Nanobody design against a TnsA endonuclease C-terminal domain-containing protein

The target, a bacterial TnsA endonuclease C-terminal domain-containing protein: KKKLAEDWDKLKPKFRAAHRYAADKGWKFKIISETRLYDQYWENINFLKKFRRSHIDAVDQQLLLDTLQKLGQSTINQLPAHLFKDKTNVLKGIHQVWALVAKRMIACDLYCPLTAETVIWVNQNDAFVRNI

The starting nanobody, numbered sequentially like the target: EVQLQASGGGLVQPGGSLRLSCAASGITLSDYHTSWYRQAPGKQREVVATIIPGGPPYYQDSVEGRFTISRDMAKNTVYLQMNSLKPEDTAVYFCNAQDFDDEDENYWGQGTQVTVSS

Folding the sequences together gives this model.
Amino acid sequence: KKKLAEDWDKLKPKFRAAHRYAADKGWKFKIISETRLYDQYWENINFLKKFRRSHIDAVDQQLLLDTLQKLGQSTINQLPAHLFKDKTNVLKGIHQVWALVAKRMIACDLYCPLTAETVIWVNQNDAFVRNI
Amino acid sequence: EVQLQASGGGLVQPGGSLRLSCAASGITLSDYHTSWYRQAPGKQREVVATIIPGGPPYYQDSVEGRFTISRDMAKNTVYLQMNSLKPEDTAVYFCNAQDFDDEDENYWGQGTQVTVSS
């Protein structure tokens, strides 16, 4: 279904007049672009919800965050591979990195598809959430 | 009772393809980290590919670009499509379903042999 942009929240009589303004190609293109970013953001949030209550080993958490801070940035795949040389433990490491992202201790661009190559960095303060 | 049944192994020439299947009962695979592991003679079992609930797949460097993990939720089955097979891919392949937040939920299928040889 079509989502209304924030500017549309103020338009009570929506129907014919709003539709004519939406037919302006510039305005319609902007709404469509924002809707796709919003859908991607919500898809990523829904994925991350599964990790919000995940257990993270305290030692692993310290190592992951300290290492990421020293590196400046890394990716979902690369950070655990840097720390967990045993291939069987790398999967737990990846799970814990996603859990740290869900807990907002690690940041990434939530408006892009989340992949194994998603760039991550330590969340320095509160919300470094980028709105566009 | 939880059961994972792996199949699709066989003998194939270098450069060939195989598709492994792992059908599950007693659990819903989309709720677990679902993985394929392999073990060659005299070697440790190693992860090949993993698909995370609702998230991106992970591949070992040596198979990236050649192997694809996927799921069919209607059939509660995970697949490993193996292309461009090499002799070093020869191993027994195992499927695994694991919840890293519950140590009691770690399930293994029986192995299926993959042999890549002239």

All structures here are predictions, and every effect on binding is computed from them rather than measured.

Problem: The template, meaning the best design so far, is initially the starting nanobody. What follows from changing P to E at position 53, G to W at 55 and Y to S at 58, all in CDR2?

Solution: These substitutions are predicted to weaken binding greatly, and are dropped. Binder P53 and G55 only graze the target, but Y58 lies against target N77, V90, L91 and I94. Serine probably cannot cover that largely hydrophobic patch, though the mutant has no reliable pose to show which change matters.

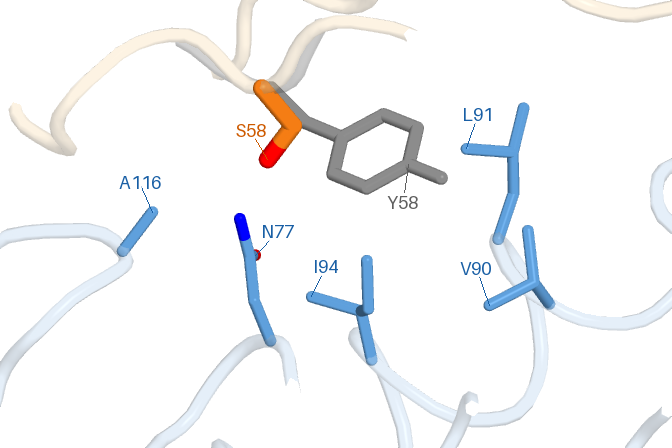
Y to S at position 58 on the template's pose, near target N77, V90, L91 and I94, with the old side chain gray, the new orange and the target blue. Each close-up shows one of several predicted models, with close polar atoms joined by dashes; the text follows the consensus of the predictions, so the two can differ.

Problem: How does the nanobody fare with P to I at position 56 in CDR2, plus F to Y at 100 and E to G at 105 in CDR3?

Solution: This mutant is expected to be a stronger binder and becomes the template. Binder I56 keeps proline's contacts with target W98 and T115 and adds F47 and L114, plausibly filling a nonpolar patch better. Y100 meets target L91, K92 and H95 as phenylalanine did, and position 105 makes no lasting contact before or after.

Meanwhile, binder Y58 trades target V90 and L91 for I76, A116 and a hydrogen bond to W98, and binder D101 loses its hydrogen bond to target H95. No one substitution can be credited.

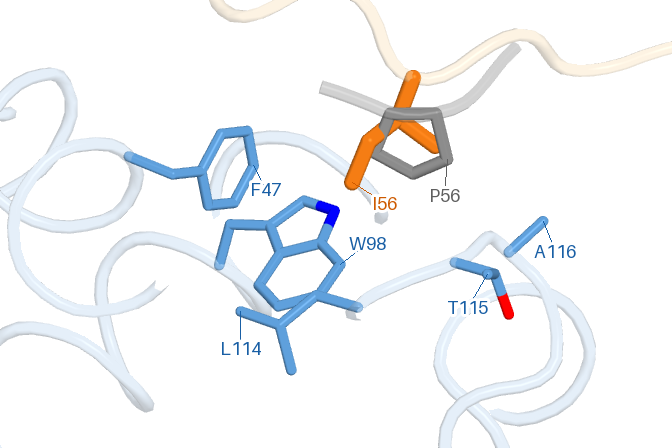
P to I at position 56, with target F47, W98, L114 and T115.

Problem: What happens in CDR2 with T to A at position 50, I to L at 52 and Y to R at 58?

Solution: The combination is computed to be highly unfavorable, so the template stays. Binder T50 brushes target L91, I52 rests against F47, and Y58 contacts I76, I94 and A116. Arginine may suit those nonpolar neighbors poorly, but the mutant's placement is too uncertain to tell.

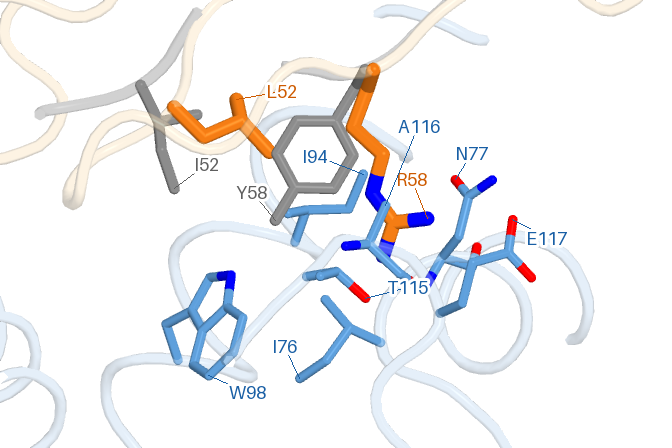
Y to R at position 58 and I to L at 52 on the template's pose, near target I76, I94, W98 and A116.

Problem: Consider T to F at position 50, Y to M at 58 and D to H at 101. What is the effect?

Solution: Binding is predicted to weaken sharply, and the mutant, which cannot be docked with confidence, is discarded. Phenylalanine adds bulk near target L91, and methionine lacks the hydroxyl that Y58 offers target W98. Histidine replaces the carboxylate of D101, which hydrogen-bonds to target S54 and the H55 backbone. Any of these could contribute.

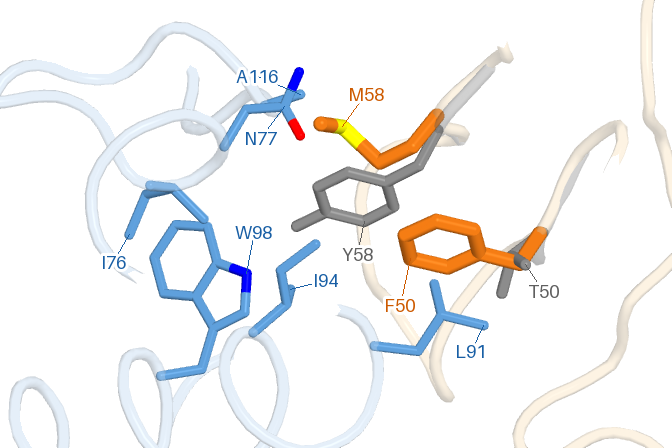
Y to M at position 58 and T to F at 50 on the template's pose, near target I76, L91, I94 and W98.

Problem: What does I to Y at position 52 do alone?

Solution: It is expected to give a much weaker binder and is not kept. Binder I52 sits against target F47, whereas the mutant finds no dependable binding arrangement. The likely inference is that this site has too little room for a long ring with a polar tip.

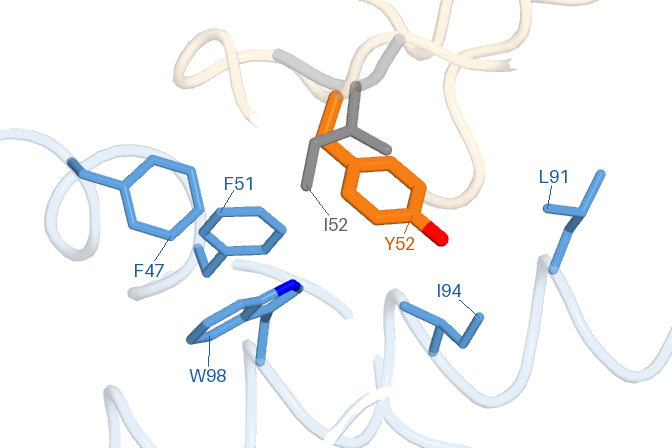
I to Y at position 52, with target F47, F51, I94 and W98.

Problem: What comes of T to V at position 34 in CDR1 and Q to I at 98 in CDR3?

Solution: The pair is computed to be favorable and joins the template. Neither binder position touches the target consistently, before or after, so contacts do not explain the gain. The more hydrophobic side chains might help support the binding loops.

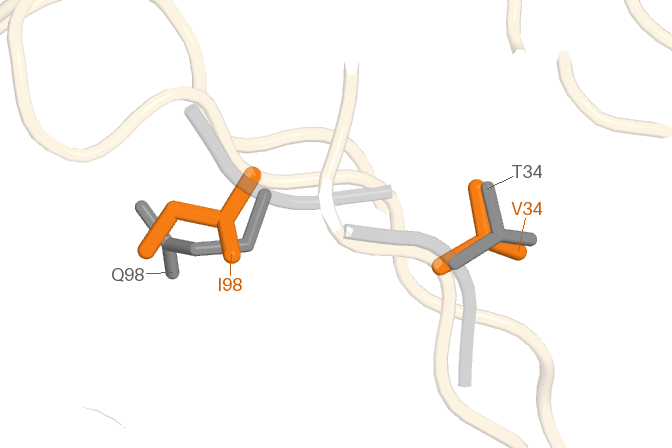
T to V at position 34 and Q to I at 98, with no target residue close enough to draw.

Problem: How does CDR2 respond to T to M at position 50, I to Y at 52 and G to Q at 54?

Solution: A far weaker binder is expected, with no trustworthy pose, and the template stands. Binder T50 contacts target L91, I52 contacts F47, and G54 skims F47 and K50. All three replacements are larger, suggesting crowding, although tyrosine at 52 may account for the result by itself.

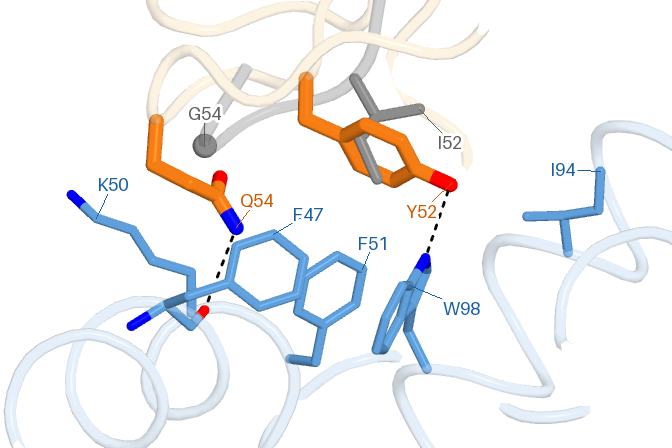
I to Y at position 52 and G to Q at 54, with target F47, K50 and F51.

Problem: What results from P to Y at position 53 with D to N at 101?

Solution: These substitutions are predicted to weaken binding markedly and are set aside. Where proline hardly reached the target, Y53 leans on target K50 and F51 and hydrogen-bonds to the K50 backbone. Binder H33 also gains target F51, and I56 gains A116. N101, however, keeps the hydrogen bond to target S54 but loses the one to the H55 backbone. Losing that bond, aspartate's charge or proline's rigidity may outweigh the added contacts.

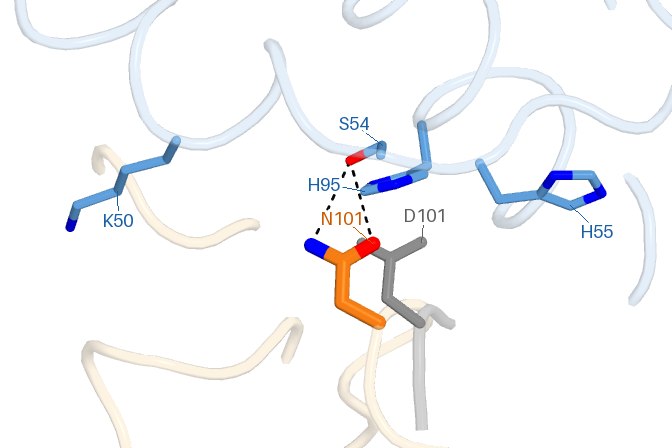
D to N at position 101, with target K50, S54, H55 and H95.

Problem: What is the effect of Y to K at position 100?

Solution: Computed to be strongly unfavorable, it is not carried forward. The ring of binder Y100 lies against target K92 and H95, while the mutant has no credible pose. Lysine presumably lacks the flat surface needed here, and its charge may repel target K92.

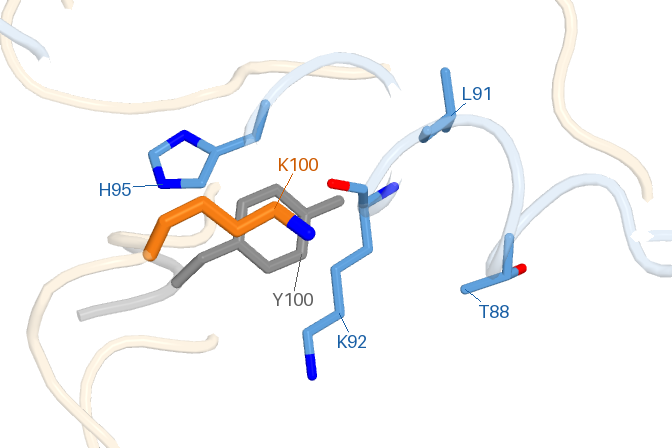
Y to K at position 100 on the template's pose, near target L91, K92 and H95.

Problem: What follows from H to F at position 33 in CDR1?

Solution: This substitution is predicted to strengthen binding and enters the template. Histidine touches and hydrogen-bonds to target H95. Phenylalanine gives up that bond but keeps the contact and also reaches target F51, while binder D101 regains its hydrogen bond to H95. A nonpolar ring seems to suit the aromatic neighbors while leaving the polar role to aspartate.

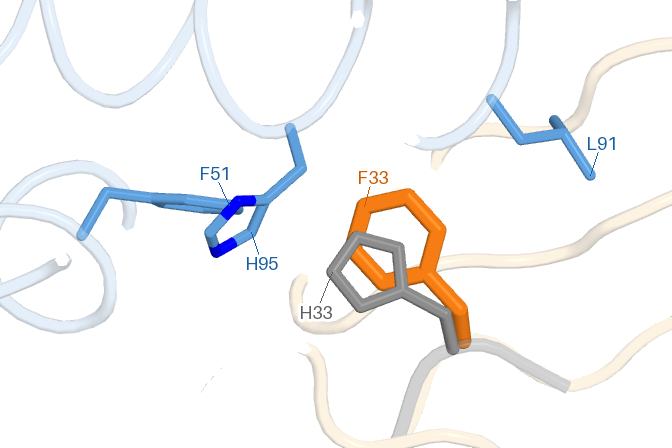
H to F at position 33, with target F51, L91 and H95.

Problem: How does a mutant with G to T at position 54 and Y to F at 100 compare?

Solution: It is expected to be a much weaker binder, leaving the template unchanged. T54 presses on target F47, which glycine only skims, and F100 retains tyrosine's contacts with target L91, K92 and H95. Binder F33 loses target F51. Threonine may distort CDR2, but its effect cannot be separated from that of the missing hydroxyl.

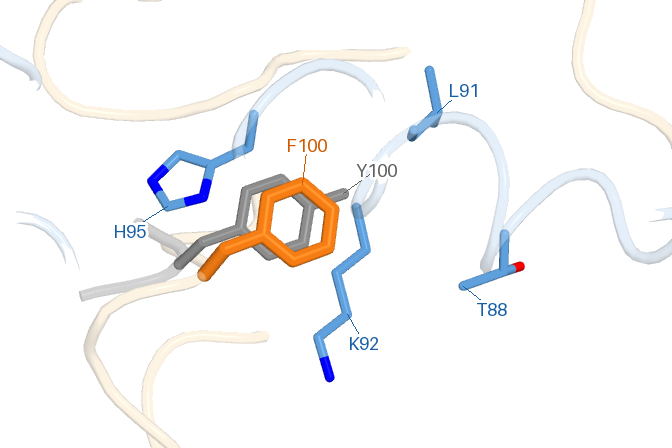
Y to F at position 100, with target L91, K92 and H95.

Problem: What happens with G to Y at position 54 and I to V at 56?

Solution: The pair is computed to be very unfavorable and is dropped. Y54 settles against target F47, and binder Y58 picks up target N77. The shorter V56, though, keeps only target T115, losing F47, W98 and L114. Reduced hydrophobic coverage is a plausible cause, as is replacing the flexible glycine.

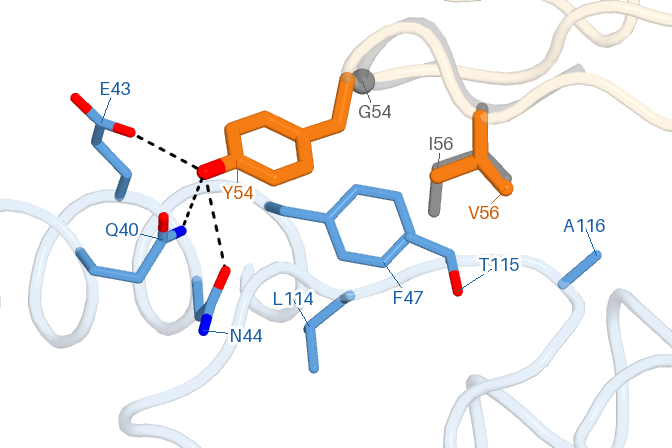
I to V at position 56 and G to Y at 54, with target F47, L114 and T115.

Problem: What do P to R at position 57, Y to F at 58 and Y to T at 100 do together?

Solution: They are predicted to weaken binding severely, so none is kept. Binder P57 has only slight contact with target A116. Phenylalanine at 58 cannot hydrogen-bond to target W98, and threonine at 100 removes the ring spanning target L91, K92 and H95. With no reliable structure for the mutant, the cause stays unresolved.

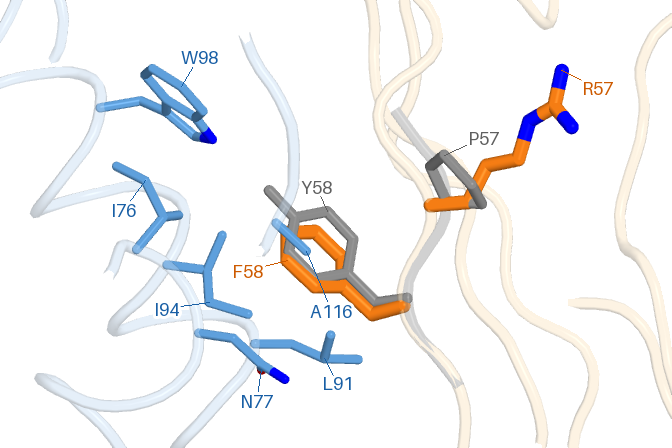
Y to F at position 58 and P to R at 57 on the template's pose, near target I76, I94, W98 and A116.

Problem: What is the effect of F to L at position 33?

Solution: A much weaker binder is expected, and phenylalanine stays. L33 loses the ring's contacts with target F51 and H95 and merely grazes L91. The nanobody shifts, and its D101 loses the hydrogen bond to target H95. Since histidine and phenylalanine both reach H95, a flat ring appears to matter beyond hydrophobicity alone.

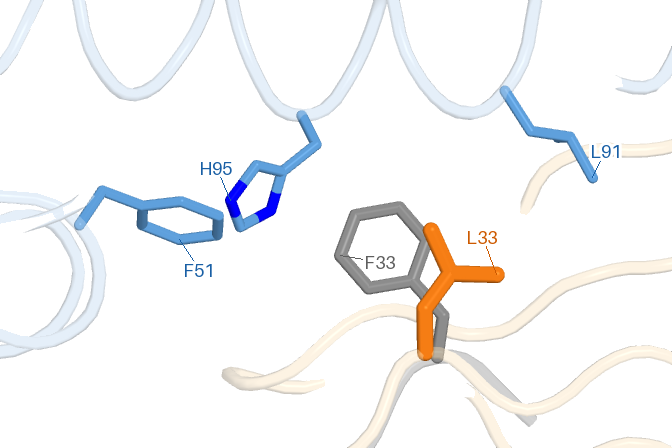
F to L at position 33, with target F51, L91 and H95.

Problem: What comes of G to D at position 54 with Y to M at 58?

Solution: This mutant is computed to be highly unfavorable, cannot be placed confidently and is discarded. Aspartate adds bulk and charge where glycine passes target F47 and K50. Methionine removes the ring that meets target I76, I94 and A116, along with the hydrogen bond to W98. Either change could be responsible.

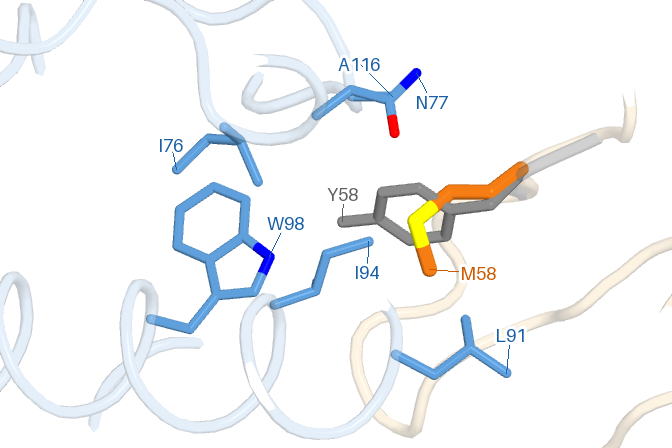
Y to M at position 58 on the template's pose, near target I76, I94, W98 and A116.

The best design overall carries H to F at position 33, T to V at 34, P to I at 56, Q to I at 98, F to Y at 100 and E to G at 105. It has a confidently modelled interface and is expected to be a far stronger binder than the starting nanobody.

Its sequence: EVQLQASGGGLVQPGGSLRLSCAASGITLSDYFVSWYRQAPGKQREVVATIIPGGIPYYQDSVEGRFTISRDMAKNTVYLQMNSLKPEDTAVYFCNAIDYDDEDGNYWGQGTQVTVSS

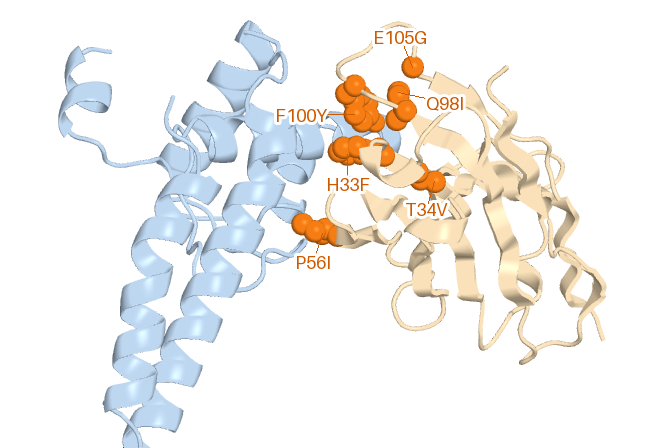
The final complex, with the target pale blue, the binder pale orange and the changed side chains as orange spheres.

The predictions favor a binder with rings along the target's helical face: phenylalanine at 33 against target F51 and H95, and tyrosine at 100 against target L91, K92 and H95. In CDR2, they favor isoleucine at 52 against target F47, isoleucine at 56 spanning F47, W98, L114 and T115, and tyrosine at 58 covering I76, I94 and A116 while hydrogen-bonding to W98. Binder D101 supplies hydrogen bonds to target S54, H95 and the H55 backbone. Binder T50 and framework V47 add contacts with target L91 and K87, respectively.

The predictions most clearly disfavor leucine at binder position 33, tyrosine at 52 and lysine at 100, each tested alone. Every mutant that replaces binder T50, P53, G54, Y58 or D101, or shortens I56, also fares much worse, though always alongside other substitutions, so keeping those residues is the cautious choice.